Side-chain replacements in a minibinder against a bacterial DUF5615 protein

Target, a DUF5615 domain-containing protein: MRIILDNCTPAPLRRHLVGHEVTLAAQRGWAALSNGDLIKVAESEFDLLITCDRNLRYQQNLTGRTIAILELGVQQWPDLKPLAPMVAQAVDTISPGQYLIILERE

Starting binder, 67 residues: MEIIVKVNGNSFTYLVKKITDEVKNYVLSDWADYKIDTLTPISDGKTIKYKMIIEGGKQKFIKISEN

Here is the predicted structure of the unmutated complex.
Amino acid sequence: MRIILDNCTPAPLRRHLVGHEVTLAAQRGWAALSNGDLIKVAESEFDLLITCDRNLRYQQNLTGRTIAILELGVQQWPDLKPLAPMVAQAVDTISPGQYLIILERE
Amino acid sequence: MEIIVKVNGNSFTYLVKKITDEVKNYVLSDWADYKIDTLTPISDGKTIKYKMIIEGGKQKFIKISEN
């Protein structure tokens, strides 16, 4: 898949997404875009957006999108690293238009 | 394991390691300001479906089916 990581998503996650084409939002000059604007520019070029921003889910304009969204429940690499196998599996199974949320709770 | 939440025509799927009361409560708190249409925990291919009702001004979930 063609995957874009938003600016808040820890870049080391890329190493765990083997077999995918991974782009950082900063590489496209999109680091400062709002969630809605990021989705608009990414939707035509990417299959999946990975984000740490919980506020994206509350936006009313999510229906009808083909870009998949994977929301991470943590923002720091040390907290995300143990979840990387779960993230990789979610990336391998996510479908167009799906919104998945990784939730690490005991 | 998964918990599927439907809100305002949108579907959100939580991927969780284990479905516990703490996890279910966390998911409910994520949507405390919104009307949840359905909440569906899925464990090992087994689906538990809940119906939302409003009681005392708050959302409450009643188990309606188990696959």

The site combines a target strand, Tyr99 to Ile102, with nearby helix and loop residues, including Arg54, Arg57, Tyr58 and Leu103. The binder's second strand pairs with the target strand through the backbones of Thr13 and Leu15. Its first helix presents Tyr26, Asp30 and Trp31 to the neighboring surface.

Nothing here is measured in a lab: structures and outcomes alike are computed predictions. Each variant is made from, and compared with, the best design so far, called the incumbent. Replacements are always in the binder.

The predicted effect of Tyr14Trp on binding is unfavorable. In the binder's pairing strand, Tyr14 lies against target Ile101 and Leu103 and hydrogen-bonds to target Arg57. Tryptophan touches all three but makes no such bond, and binder Asn10 also loses its bond to the backbone of target Thr63. A larger ring apparently cannot make up for the missing hydroxyl. The starting design remains the incumbent.

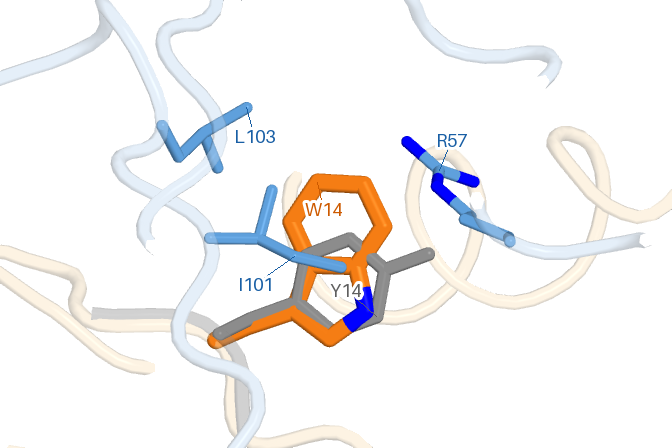
Tyr14Trp with target Arg57, Ile101 and Leu103; in the close-ups, old side chains are gray, new ones orange and target residues blue. Here and below, any dashes link polar atoms that lie close in one sampled model; the discussion ignores those that don't recur across predictions.

Under Asn8Thr, the interface is expected to become much weaker. Asn8, in the loop before the pairing strand, only brushes target Gln60, yet the variant has no reliable bound model. So small a contact does not explain the loss. Asparagine may support a turn that β-branched threonine fits poorly. Asn8 stays.

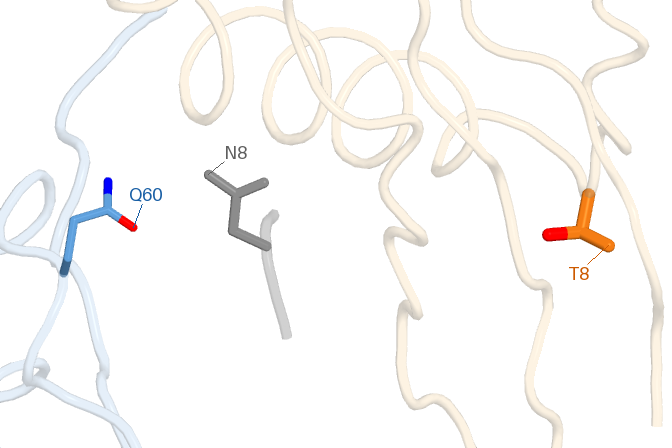
Asn8Thr overlaid on the earlier design's pose, with target Gln60.

Thr13Glu on the target: probable impairment, and a large one. Binder Thr13 makes backbone hydrogen bonds with target Tyr99 and Ile101 and rests against Leu100. With glutamate, the binder cannot be placed with confidence. Threonine favors strands, and a flexible, charged side chain plausibly sits badly beside the leucine. The replacement is dropped.

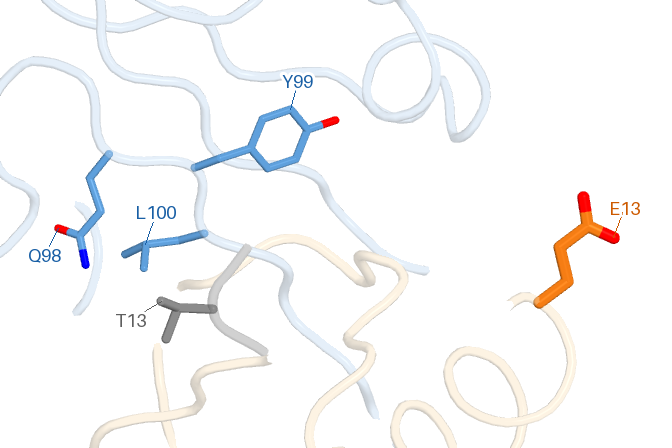
Thr13Glu overlaid on the earlier design's pose, with target Gln98, Tyr99 and Leu100.

After Asn8Leu + Phe12Arg + Tyr14Phe, the binder is predicted to hold the target far more loosely than the incumbent does. No dependable pose emerges. Binder Phe12 normally nestles against target Arg57, Leu62 and Tyr99, so arginine there could bring like charges together. The variant also removes the hydroxyl at 14 and alters the loop at 8. Any of these could be responsible, and none is kept.

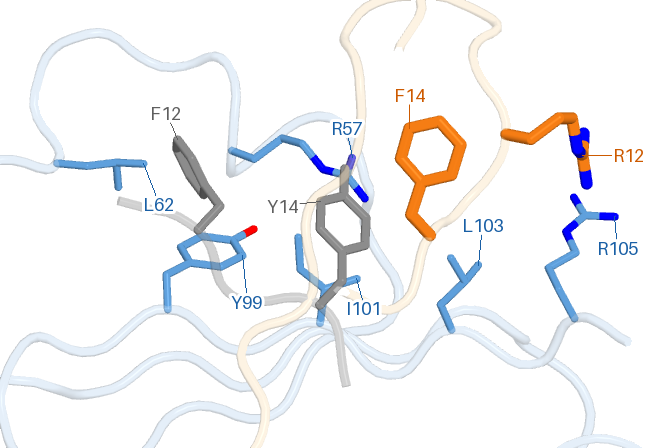
Phe12Arg and Tyr14Phe overlaid on the earlier design's pose, with target Arg57, Leu62, Tyr99, Ile101 and Leu103.

Predicted affinity after Leu15Val + Trp31Ile + Gly45Lys stands far below that of the incumbent. Binder Leu15 reaches target Ala90, Leu100 and Ile102, while Trp31 covers target Arg57 and Tyr58. Gly45 sits in a loop with no consistent target contact. The variant has no trustworthy placement. Shrinking both contacting side chains may leave gaps, although losing the glycine could also matter. The incumbent is unchanged.

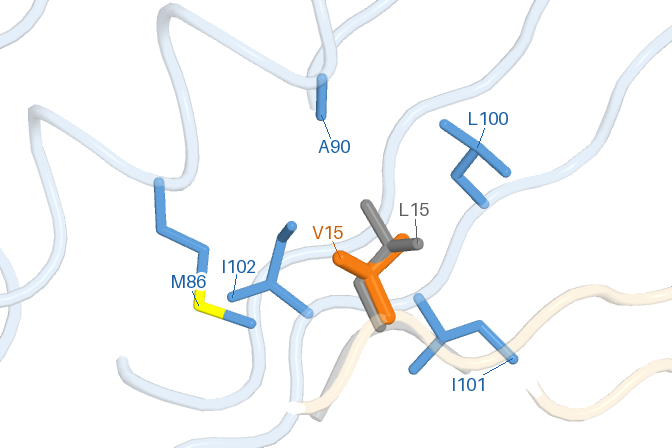
Leu15Val with target Met86, Ala90, Leu100, Ile101 and Ile102.

Asp30Glu is flagged as probably binding more tightly than the incumbent. On the binder helix, Asp30 forms salt bridges with target Arg54 and Arg57, and its backbone hydrogen-bonds to target Tyr58. Glutamate keeps the Arg57 and Tyr58 links, while Arg54 now hydrogen-bonds to binder Tyr26. The extra methylene may position the charge better, and glutamate generally suits helices better than aspartate. This variant becomes the incumbent.

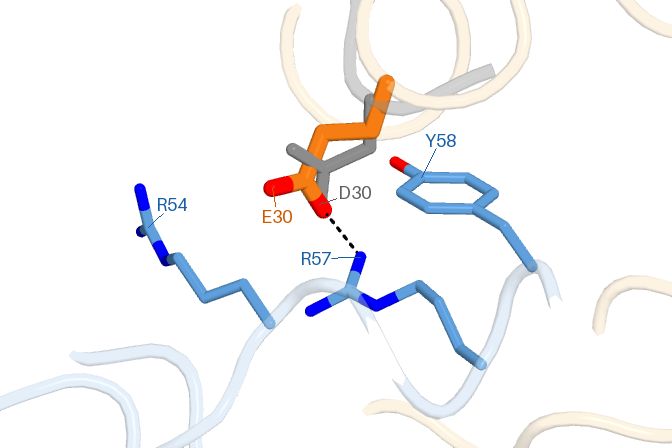
Asp30Glu with target Arg54, Arg57 and Tyr58.

For Val23Ile + Glu30Asp + Trp31Tyr, the computed effect on binding is unfavorable. All three lie in the binder helix. Ile23 presses against target Leu103 and Arg105, which valine only grazes, and Asp30 restores the salt bridge to target Arg54. Tyr31 still meets target Tyr58 but exchanges tryptophan's packing against Arg57 for a hydrogen bond. These new contacts bring no net benefit. Undoing Asp30Glu could account for the loss, so the other replacements cannot be judged separately. The incumbent keeps Glu30.

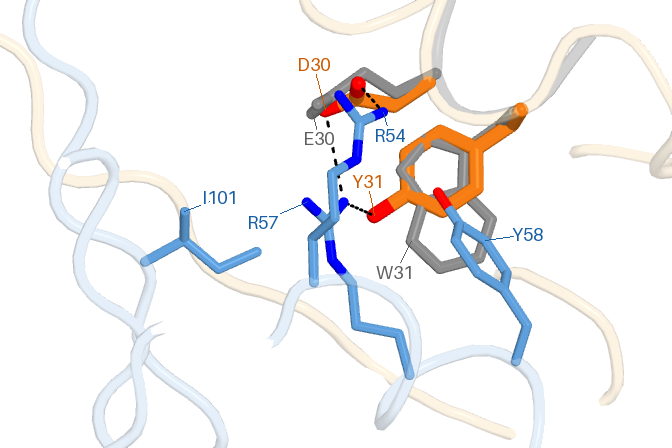
Glu30Asp and Trp31Tyr with target Arg54, Arg57, Tyr58 and Ile101.

Under Gly9Tyr + Thr13Gln + Tyr34Trp, the modelled interface becomes much weaker. Binder Gly9 is a loop residue at the fringe of target Thr63, Thr13 pairs with the target strand, and Tyr34 leans on target Tyr58 from another loop. All three grow, and no convincing pose remains. Crowding or a distorted loop is plausible, but the cause is not isolated. The set is discarded.

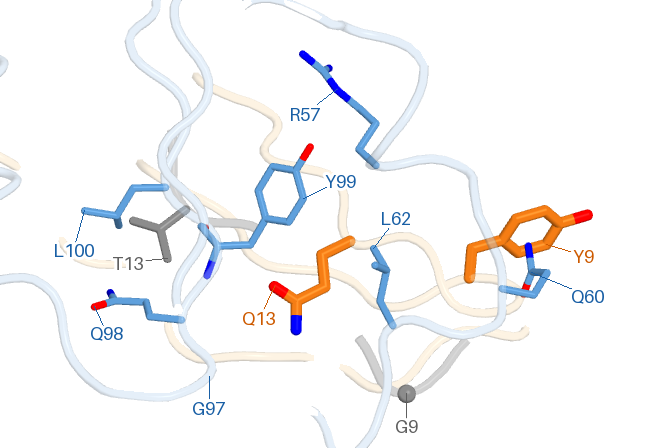
Thr13Gln and Gly9Tyr overlaid on the earlier design's pose, with target Arg57, Gln60, Leu62, Tyr99 and Leu100.

Tyr14Val on the target: probable impairment, by a wide margin. Valine still touches target Ile101 and Leu103 but offers no hydrogen bond to Arg57. Binder Phe12 and Trp31 pick up contacts with Ile101, while binder Tyr26 loses its bond to target Arg54. Taken with the milder loss for tryptophan, this suggests that both the ring and the hydroxyl contribute. Tyr14 stays.

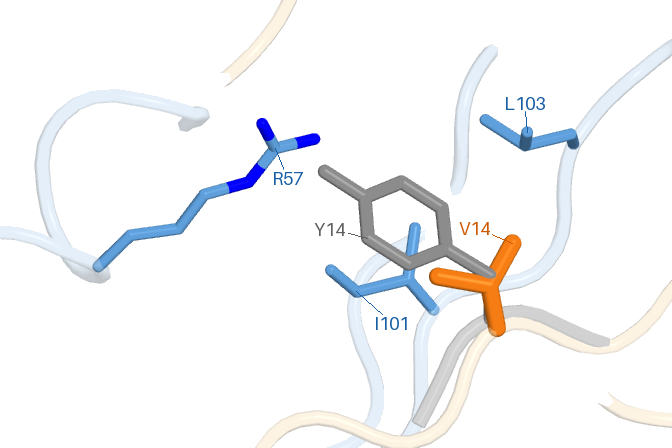
Tyr14Val with target Arg57, Ile101 and Leu103.

After Gly9Ala, the binder is expected to hold the target far more loosely than the incumbent does. Gly9 has only a glancing contact with target Thr63, yet one added methyl group leaves the binder without a reliable placement. The loop may need backbone angles that glycine adopts most easily, which would also fit the earlier variant containing Tyr9. Glycine is retained.

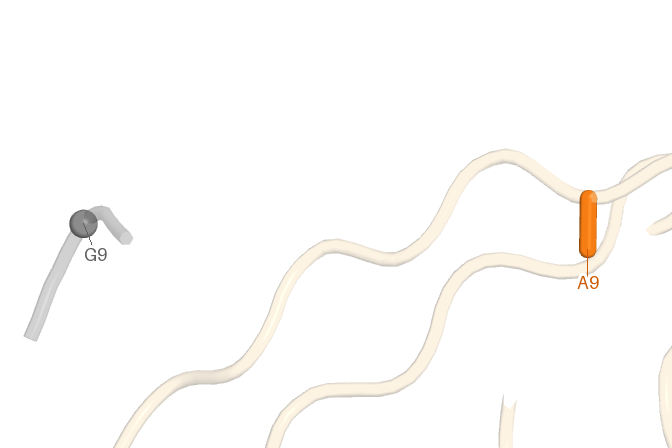
Gly9Ala overlaid on the earlier design's pose, with no target residue close enough to draw.

Computed affinity after Trp31Ile + Thr47Phe + Ser65Glu stands far below that of the incumbent. Binder Thr47 and Ser65 lie in strands that make no lasting target contact, whereas Trp31 spreads across target Arg57 and Tyr58. The bound arrangement is uncertain, as in the other variant containing Ile31. That casts suspicion on the loss of the broad ring, though Trp31Ile is never tested alone. Nothing is carried forward.

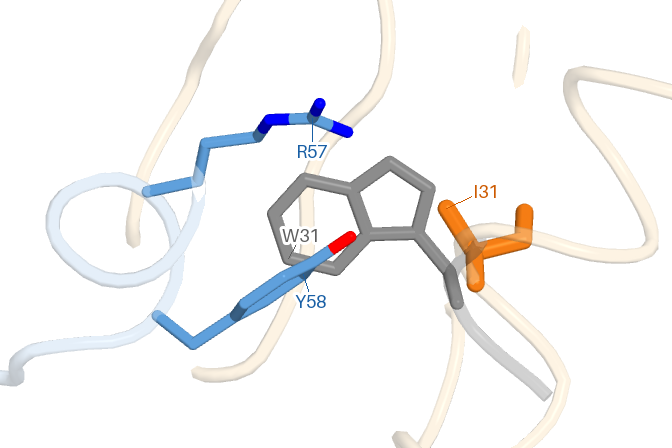
Trp31Ile with target Arg57 and Tyr58.

Pro41Leu is flagged as probably a tighter binder than the incumbent. Position 41 is in the binder's third strand, and neither side chain engages the target consistently. The only contact change is that binder Leu15 no longer touches target Leu100, so contacts do not explain the gain. Leucine supplies the backbone NH that proline lacks and may steady the binder's own sheet. The incumbent now carries Glu30 and Leu41.

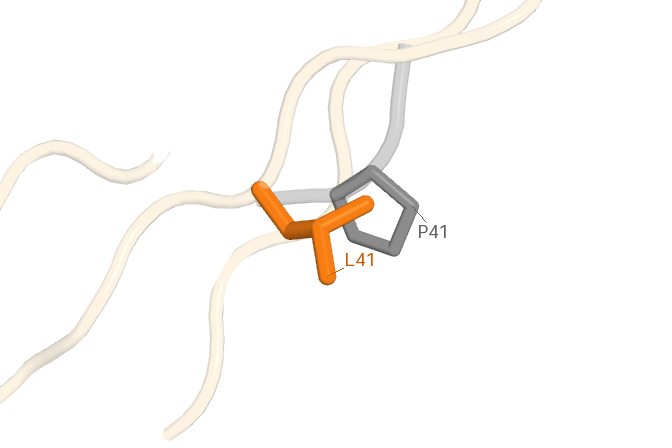
Pro41Leu with the old binder overlaid on the new pose and no target residue close enough to draw.

The predicted effect of Ser11Tyr + Phe12Met + Tyr26Met on binding is unfavorable. Binder position 11 remains marginal to target Tyr99. Met12 keeps target Arg57 and Tyr99 but trades Leu62 for Ile101, and Met26 keeps target Arg105 but loses Leu103.

Further along the pairing strand, binder Leu15 gains contact with target Ala90 and Leu100 but loses its backbone bond to Leu103, which binder Val16 also leaves. Binder Lys17 gives up a salt bridge with target Glu104 and touches Glu106. This end of the strand seems to loosen, though no single replacement can be blamed. The incumbent stands.

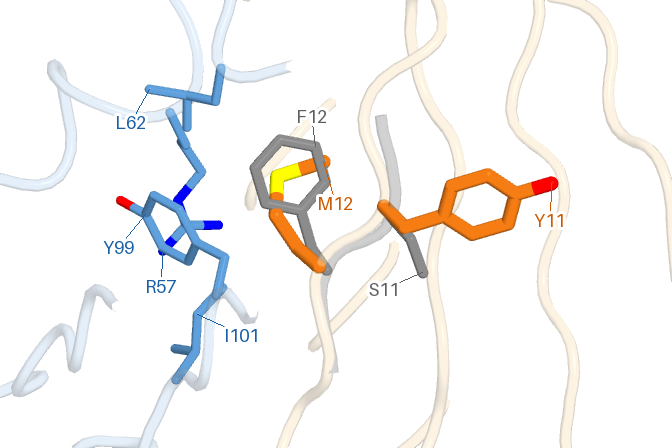
Phe12Met and Ser11Tyr with target Arg57, Leu62, Tyr99 and Ile101.

Under Glu2Lys, the interface is expected to become neither stronger nor weaker. Position 2, in the binder's first strand, has no regular target contact with either charge. Binder Asn10 loses a hydrogen bond to target Thr63 at no evident cost. Charge here appears to matter little, and the incumbent keeps Glu2.

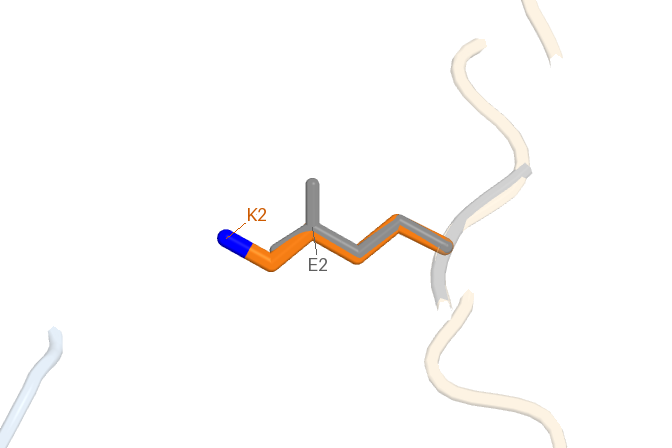
Glu2Lys, with no target residue close enough to draw.

Ser11Thr + Phe12Tyr + Gln59Arg on the target: probable improvement. Binder Tyr12 keeps the ring contacts with target Arg57 and Tyr99, loses Leu62, and adds a hydrogen bond to the Arg57 backbone. Binder Asn10 gains a bond to the backbone of target Thr63. Thr11, like serine, only skims target Tyr99, and position 59 remains outside the interface. The new hydroxyl at 12 is an attractive explanation, but threonine's strand preference or Arg59 could contribute. All three enter the incumbent.

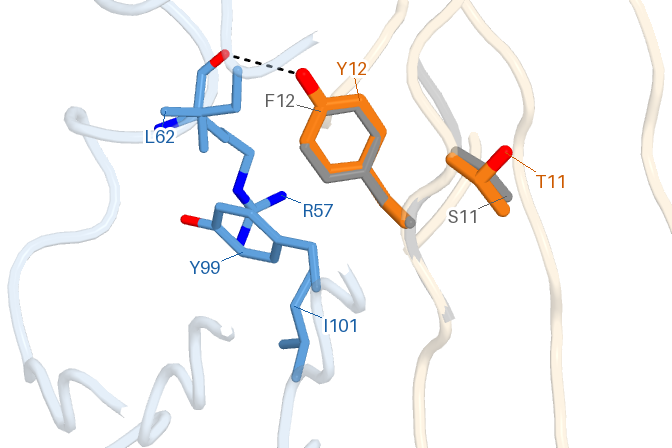
Phe12Tyr and Ser11Thr with target Arg57, Leu62, Tyr99 and Ile101.

After Tyr12Trp + Thr13Met + Tyr34Met, the binder is predicted to hold the target more loosely than the incumbent does. Trp12 contacts target Arg57, Tyr99 and Ile101 but lacks the bond to the Arg57 backbone. Binder Asn10 also loses its bond to the backbone of target Thr63. Met13 preserves the strand pairing and the contact with target Leu100, so threonine is not essential to this pose, and Met34 still meets target Tyr58. The lost hydrogen bonds may explain the decline, but the replacements are not separated. None is adopted.

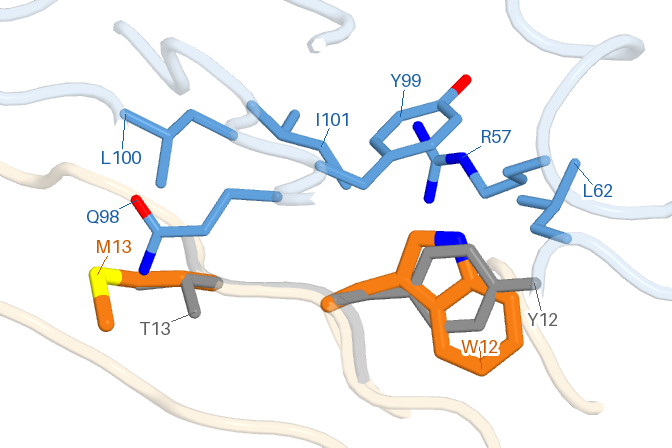
Thr13Met and Tyr12Trp with target Arg57, Leu62, Tyr99, Leu100 and Ile101.

The best design overall is the starting binder with Ser11Thr + Phe12Tyr + Asp30Glu + Pro41Leu + Gln59Arg. It is predicted to bind far better than the start, and its interface is modelled with confidence. In this model, binder Glu30 forms salt bridges with both target Arg54 and Arg57.

Final binder: MEIIVKVNGNTYTYLVKKITDEVKNYVLSEWADYKIDTLTLISDGKTIKYKMIIEGGKRKFIKISEN

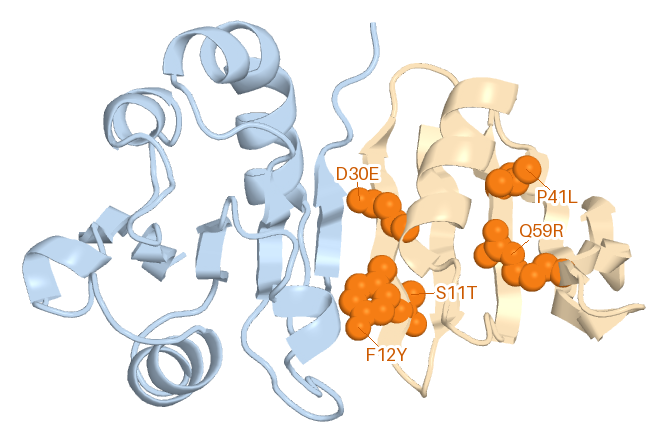
The whole final complex, with the target pale blue, the binder pale orange and the side chains that differ from the start as orange spheres.

The predictions favor a binder that pairs its backbone with target Tyr99, Ile101 and Leu103 and surrounds target Arg57 with aromatic and acidic side chains. In the binder strand, that means tyrosine at 14 for both packing and a hydrogen bond, and probably tyrosine at 12, with Thr13 against target Leu100 and Leu15 against target Ile102. In the helix, glutamate is preferred to aspartate at 30, facing the target arginines. The best design also keeps Tyr26 over target Leu103 and Arg105, and Trp31 and Tyr34 around target Tyr58, although these binder positions are only tested in combinations.

The predictions argue against glutamate at binder position 13, tryptophan or valine at 14 and, less certainly, isoleucine at 31. Away from the main contacts, they favor leucine over proline at 41 and leaving Asn8 and Gly9 intact, probably because these residues help hold the binding strand in shape.